Designing a minibinder against a phage integrase SAM-like domain

The target is a phage integrase SAM-like domain-containing protein from Gammaproteobacteria: MTPLQLTEEYLFAHDLREASQKTYRAATRALMKHFGSTVTVQEITHRSVLEWRRKVLEQGLSKRSWNTYSSHLRTVWGYATEYELLTHSQINPFKKTGVTPPKRPSKTV

The starting binder is: MDEDELDELDEDYDEELRKFLKKMDRMAERFDEFADEVIEQNPDLDEDELEDVAEDIKDEMMLAMSKEDADFDEVLEKEMKKLLKRIEKLQ

Predicted complex (target, then binder):
Amino acid sequence: MTPLQLTEEYLFAHDLREASQKTYRAATRALMKHFGSTVTVQEITHRSVLEWRRKVLEQGLSKRSWNTYSSHLRTVWGYATEYELLTHSQINPFKKTGVTPPKRPSKTV
Amino acid sequence: MDEDELDELDEDYDEELRKFLKKMDRMAERFDEFADEVIEQNPDLDEDELEDVAEDIKDEMMLAMSKEDADFDEVLEKEMKKLLKRIEKLQ
């Protein structure tokens, strides 16, 4: 099962607004760009996700955008475990993969 | 700012998506500020465990806000209360 197949199963099973569906697909496309289009969901490890995080942040992705990607993918992997698309013994590779964004400067003036 | 970065990275985003993502980002920031205060006020509790609980609840918040007809302020308030209840169970 590829990450794209898993994400589409998730979106089919849930009634999310169209804007949210677009962001789940964007996060999945970004993941597959890094790991390759033939990667399986089982091949993705917590360590490999941390390496992906480092690369995209170095390339200029904002911490908030990364947090959105990792939260969406954490939700998709949690769905897969709950509905036995993955074994219960597999650890969600996206647990604790977020980053604390820097506080925004005073832009509210 | 994060909204502007999303627009630069995905040209399929329209104005409605941009407004939605900006609101989501603001709600996430408000929750993070609340969670940081709660963790700071409970130094006797395991910080790693509190961060895990806050992450789970934040994910629930983001999902609830992703559904049709979600009221963002109501969802934020509900999830903040849920964090406080979870903290009470850890004491």

Every structure and outcome here comes from computer prediction, not from a laboratory experiment.

How does a binder with Y to L at position 13, D to F at 52 and L to I at 63 rank against the starting design, our first baseline? Below it in predicted binding. The variant cannot be placed reliably on the target. Binder Y13 and L63 only graze the target in the baseline, whereas D52 forms a salt bridge with target K96. Phenylalanine cannot supply that charge, a plausible cause, though the three mutations are not separated.

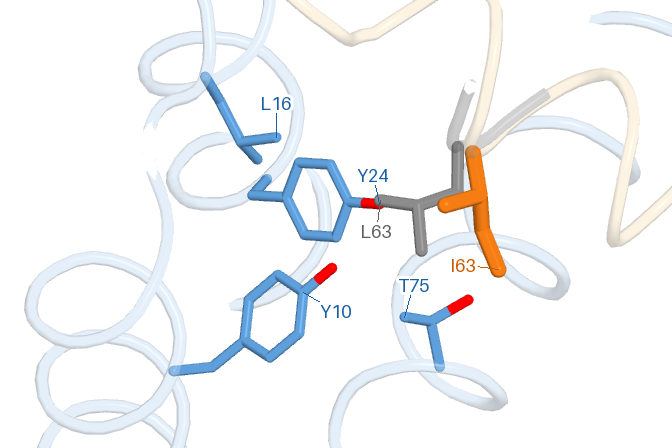
L to I at position 63 near target Y10, L16, Y24 and T75, with the old side chain gray, the new one orange and target residues blue. These views use one predicted model apiece and draw its polar contacts as dashes; the description keeps to bonds found in a majority of the models.

Do D to Y at position 25 and M to A at 65 make a better, worse or equivalent binder? A far better one, by prediction, and it becomes the baseline. In the binder's second helix, D25 gives up a salt bridge with target R64, and the tyrosine lies against R64 and S65, hydrogen bonding to S65. In the third helix, a faint touch on target R17 becomes a backbone hydrogen bond from A65. The pose shifts, and either the broad ring or the smaller alanine could be responsible for the gain.

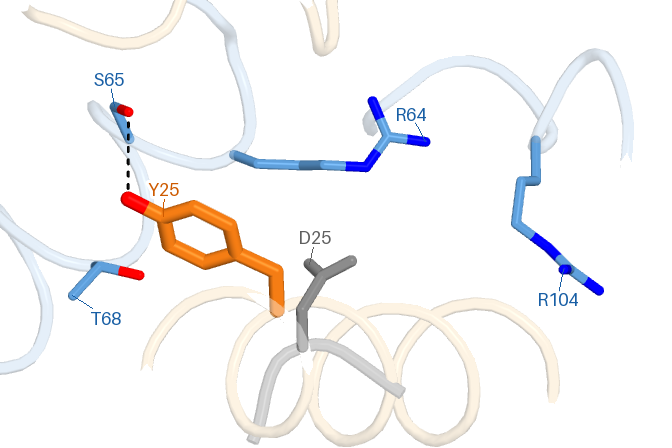
D to Y at position 25, with target R64, S65, T68 and R104.

Where does a variant with L to F at position 6 and Y to R at 25 stand? Behind the baseline in predicted binding. Position 6, in the first helix, only brushes the target either way. Binder R25 still rests against target R64 and hydrogen bonds to S65 and T68, so lost contacts are no obvious explanation. A positive charge may suit R64 less well than an aromatic ring does.

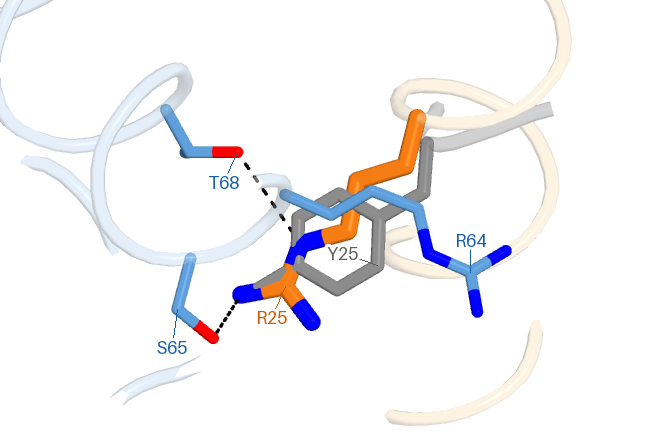
Y to R at position 25, with target R64, S65 and T68.

Is A to R at position 28 tolerated without loss of affinity? Yes, predicted affinity even improves, and the mutation joins the baseline. The second-helix alanine has no lasting contact, but arginine reaches target N67 and hydrogen bonds to T68 and the backbone of R64. The pose shifts: binder A70 gains a backbone hydrogen bond to target R17, while binder L21, Y25 and D48 lose links to target T23, S65 and K96, respectively. The long hydrogen-bond donor apparently repays those losses.

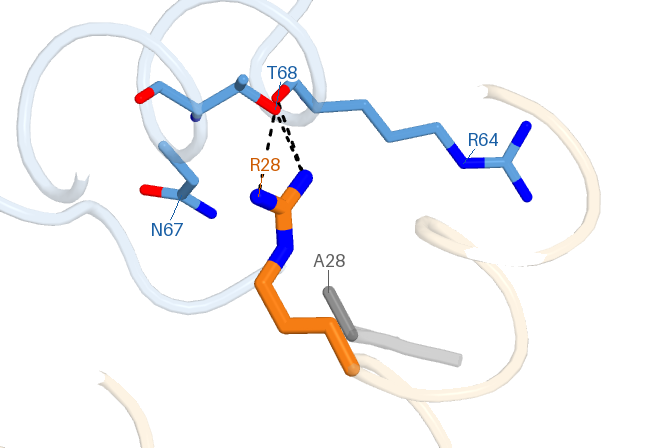
A to R at position 28, with target R64, N67 and T68.

How does the design bind with Y to F at position 13? More weakly than the baseline, the prediction says. Removing the hydroxyl from this second-helix residue ends a marginal contact with target K22, and the pose shifts. So faint a contact does little to explain the decline.

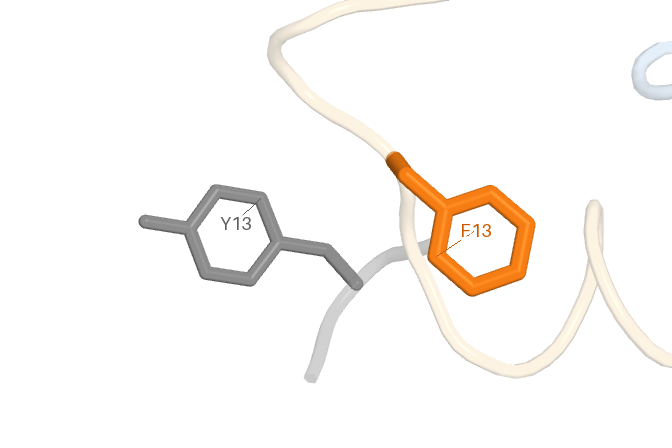
Y to F at position 13, with the old binder laid onto the new pose and no target residue close enough to draw.

How should K to E at position 23, E to K at 68 and K to R at 85 together be ranked? Above the baseline in predicted binding, so all three carry forward. Binder positions 23 and 85 stay out of steady contact. In the loop after the third helix, E68 touches target R17, whereas K68 lies along D15, L16 and R17 and forms a salt bridge with D15. Binder F72 also settles against R17. The new charge pair is the likeliest contributor, though it is not tested alone.

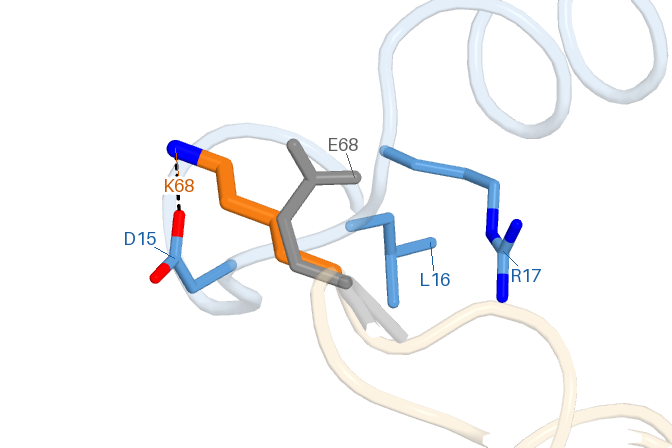
E to K at position 68, with target D15, L16 and R17.

Is the binder better, worse or equivalent with M to V at position 62? Worse, as modelled. Both side chains only skim target S71 and H72, but binder R28 loses its bond to the target's R64 backbone, and binder S66 leaves target L16. A shorter, branched residue in the third helix may disturb how the binder seats itself.

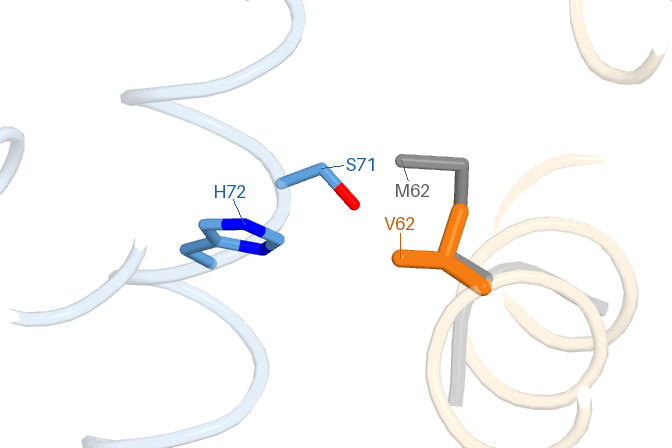
M to V at position 62, with target S71 and H72.

Where do L to F at position 9, D to Q at 12 and E to D at 29 leave the design? Behind the baseline in predicted binding. Binder F9, in the first loop, gains contact with target L61, Q12 makes no steady contact, and the shorter D29 keeps the salt bridge with target R64. The pose shifts, bringing binder D7 to target L61 and S65 and taking binder F72 off target R17. These exchanges do not single out a cause.

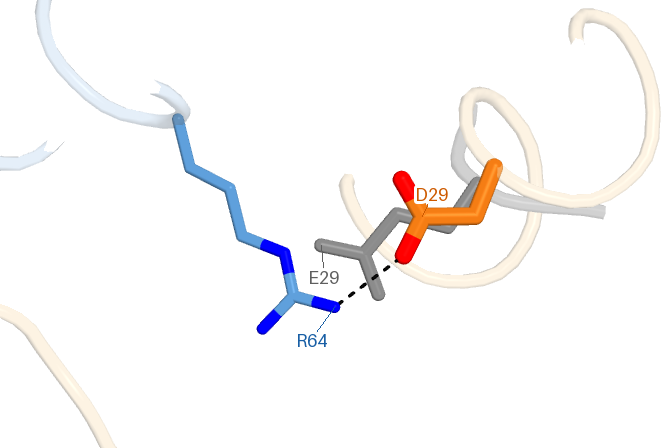
E to D at position 29, with target R64.

Are D to Q at position 12 and M to V at 62 tolerated together? No, affinity is predicted to fall. Binder position 12 remains out of contact, and V62 skims target S71 and H72. Binder R28 trades its hydrogen bonds to target R64 and T68 for one to the N67 backbone, and binder M24 leaves T68. Valine alone also unsettles R28, so it may account for this result.

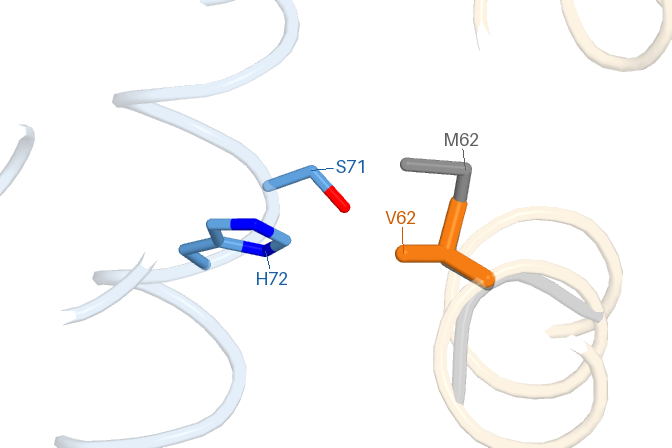
M to V at position 62, with target S71 and H72.

How does E to P at position 8 affect binding? The variant is predicted to bind about as the baseline does, and is not kept. The loop glutamate has no steady partner, while proline rests against target Y69, and binder L6 and D7 pick up contacts with target Q59, L61 and S62. Extra contacts at this end of the binder seem to add little.

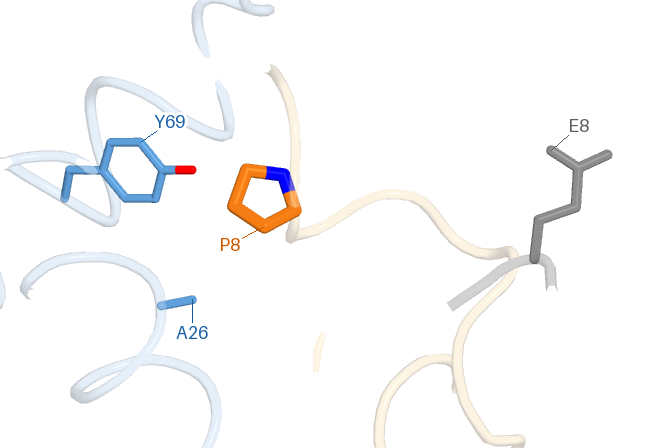
E to P at position 8, with target A26 and Y69 and the old binder laid onto the new pose.

How does R to K at position 30 rank? About level with the baseline in predicted binding, so the arginine stays. Neither side chain at this second-helix position engages the target steadily, and the positive charge is preserved.

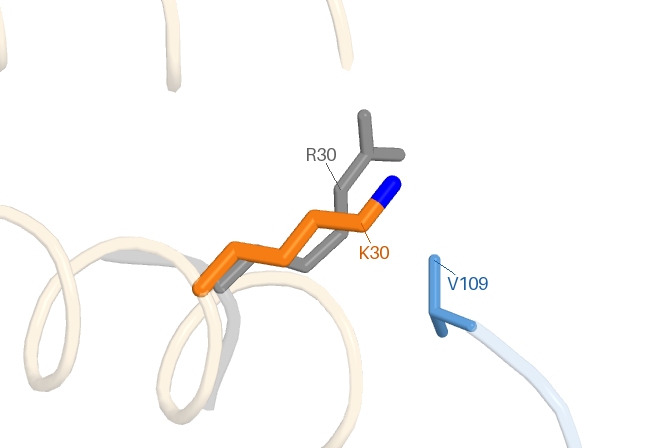
R to K at position 30, with target V109.

Do E to P at position 8, D to Q at 12 and Y to F at 13 give a better, worse or equivalent binder? A worse one, by prediction. Binder P8 and Q12 graze target Y69 and K22, respectively, while F13 loses the tyrosine's light touch on K22. Binder D7 gains a hydrogen bond to target S65, and binder F72 leaves target R17. Proline alone is neutral and F13 has already proved unfavorable in an earlier baseline, so suspicion falls on F13, without clearing Q12.

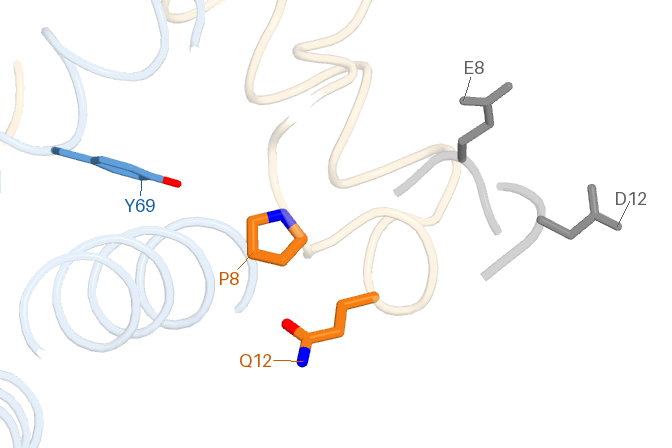
E to P at position 8 and D to Q at 12, with target Y69 and the old binder laid onto the new pose.

Where does L to F at position 9 stand by itself? Roughly level with the baseline in predicted binding, and it is not adopted. The ring brushes target Y69, where leucine has no steady contact. Binder F72 again leaves target R17, which suggests that this contact is dispensable. The earlier decline involving F9 therefore more likely reflects Q12, D29 or the combination.

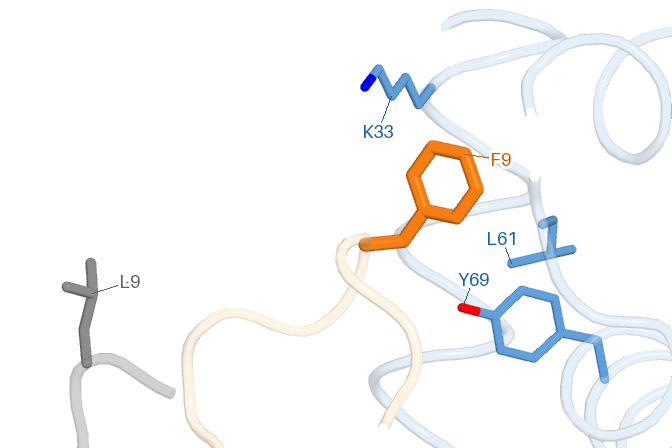
L to F at position 9, with target K33, L61 and Y69 and the old binder laid onto the new pose.

Are E to P at position 8 and L to F at 9 tolerated together? Yes, with predicted affinity about unchanged, and the baseline stays. Binder P8 just reaches target R64, and F9 finds no steady partner. This loop appears permissive.

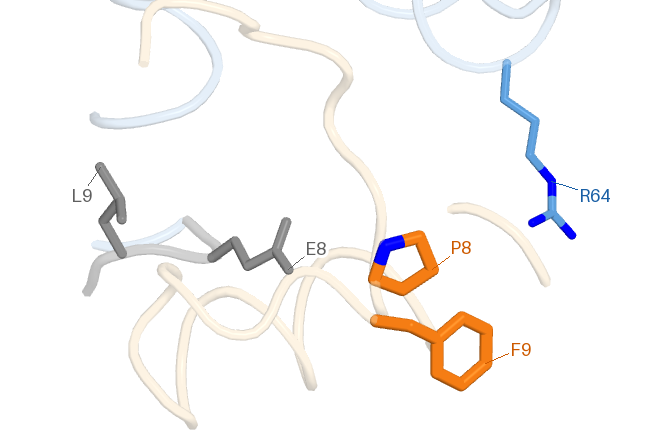
E to P at position 8 and L to F at 9, with target R64 and the old binder laid onto the new pose.

How does the design bind with D to F at position 32? Far more weakly than the baseline, according to the prediction. No dependable binding arrangement emerges. The second-helix aspartate has no steady target contact, so the contacts do not explain this. Its charge may suit the basic target surface, or a bulky ring may not fit here.

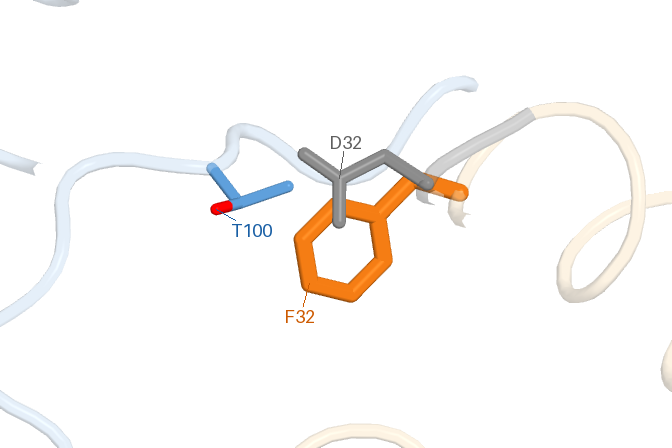
D to F at position 32, with target T100.

How should E to L at position 16, E to Q at 55 and F to A at 72 be ranked? Far below the baseline in predicted binding. The variant's placement becomes uncertain. In the baseline, binder E16 grazes target A19 and binder F72 meets target R17, while E55, in the third helix, forms a salt bridge with target R74 and a hydrogen bond to the K96 backbone. Glutamine lacks the charge for that bridge, although removing F72 could also loosen the binder's fold.

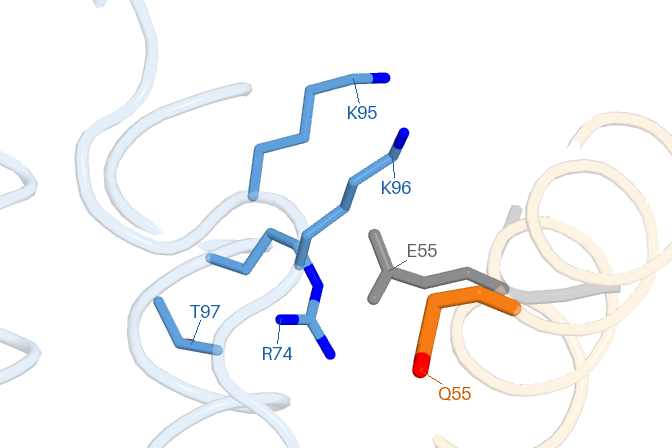
E to Q at position 55, with target R74, K95, K96 and T97.

Is the binder better, worse or equivalent with E to A at position 3, E to L at 29 and E to K at 55? Far worse, as modelled. Again the binder finds no reliable position. Binder E3 has no steady contact to lose, but L29 cannot keep the salt bridge with target R64, and K55 puts a positive charge where target R74 had an acidic partner. Either could be costly.

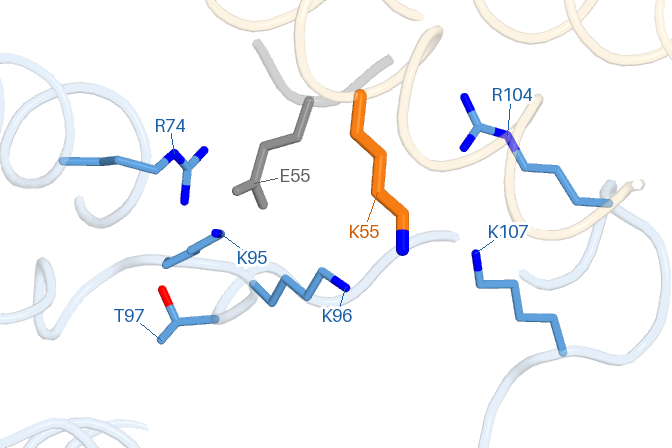
E to K at position 55, with target R74, K95, K96, T97, R104 and K107.

Where does a variant with L to E at position 17, M to Y at 27 and R to A at 28 stand? Behind the baseline in predicted binding. Binder E17 keeps contact with target A19 and adds a salt bridge with K22, while position 27 stays out of contact. Alanine gives up all that R28 does at target R64, N67 and T68. The pose shifts, engaging binder residues 11 to 13 but pulling binder F20 off target S20 and T23, and binder M24 off target T68. Losing R28 is a likely cause, given its earlier benefit.

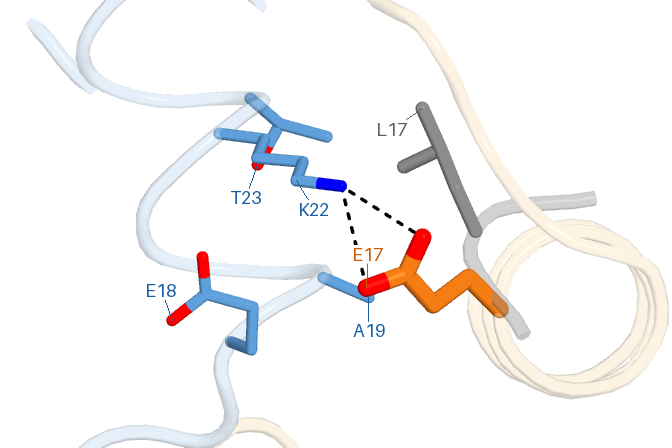
L to E at position 17, with target E18, A19, K22 and T23.

Are F to Y at position 20, E to D at 55 and D to Y at 59 tolerated without loss of affinity? No, a large loss is predicted. Binder Y20 keeps the phenylalanine's contacts with target R17, A19, S20 and T23. The shorter D55 still pairs with target R74 but loses the bond to the K96 backbone. Binder Y59 lies against target R74 and T75, giving up the aspartate's salt bridge with R74 and hydrogen bond to S71. Although binder D56 now pairs with R74, binder K68 loses its bridge to target D15, and binder S66 and K67 leave target L16. Disruption of the acidic pair at 55 and 59 seems the likeliest reason.

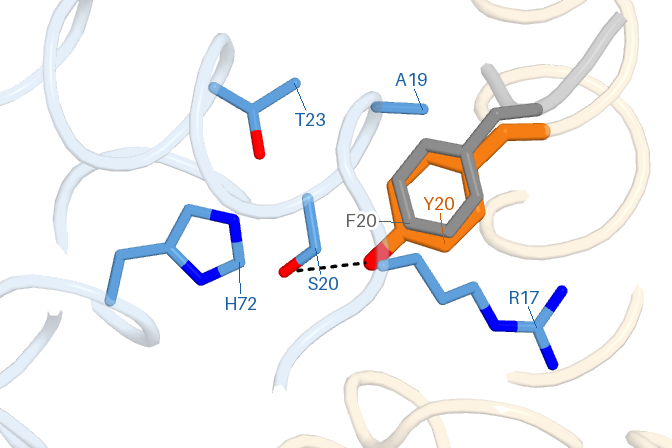
F to Y at position 20, with target R17, A19, S20, T23 and H72.

The best design overall carries E23, Y25, R28, A65, K68 and R85, and is predicted to bind far better than the start, with a confidently modelled interface: MDEDELDELDEDYDEELRKFLKEMYRMRERFDEFADEVIEQNPDLDEDELEDVAEDIKDEMMLAASKKDADFDEVLEKEMKKLLRRIEKLQ

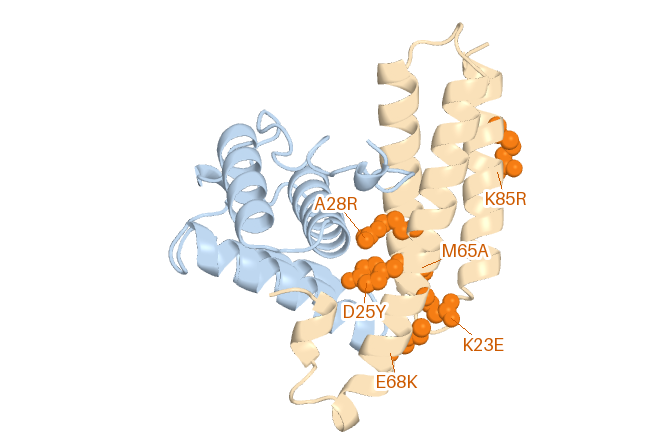
The final complex, with the target pale blue, the binder pale orange and side chains that differ from the start as orange spheres.

What does this target want from a binder? The predictions favor acidic residues facing its basic ones: binder E55 and D59 at target R74, D52 at K96, E29 at R64 and D14 at K22. Around target R64, N67 and T68, they favor an aromatic Y25, a hydrophobic M24 and a long hydrogen-bond donor at 28, where arginine is the one gain shown by a lone mutation. Binder L17 and F20 provide nonpolar cover for target A19 and its neighbors. Binder residues 65 to 70 hold target R17 through backbone hydrogen bonds, with a small residue at 65 and a positive one at 68 facing target D15.

The predictions argue against replacing binder Y13 with phenylalanine, M62 with valine or D32 with phenylalanine, even though these residues hardly meet the target. Altering the acids at 29, 52, 55 and 59 also looks risky, though those mutations appear only in combinations. The substitutions tried at 8, 9 and 30 are tolerated but bring no predicted gain.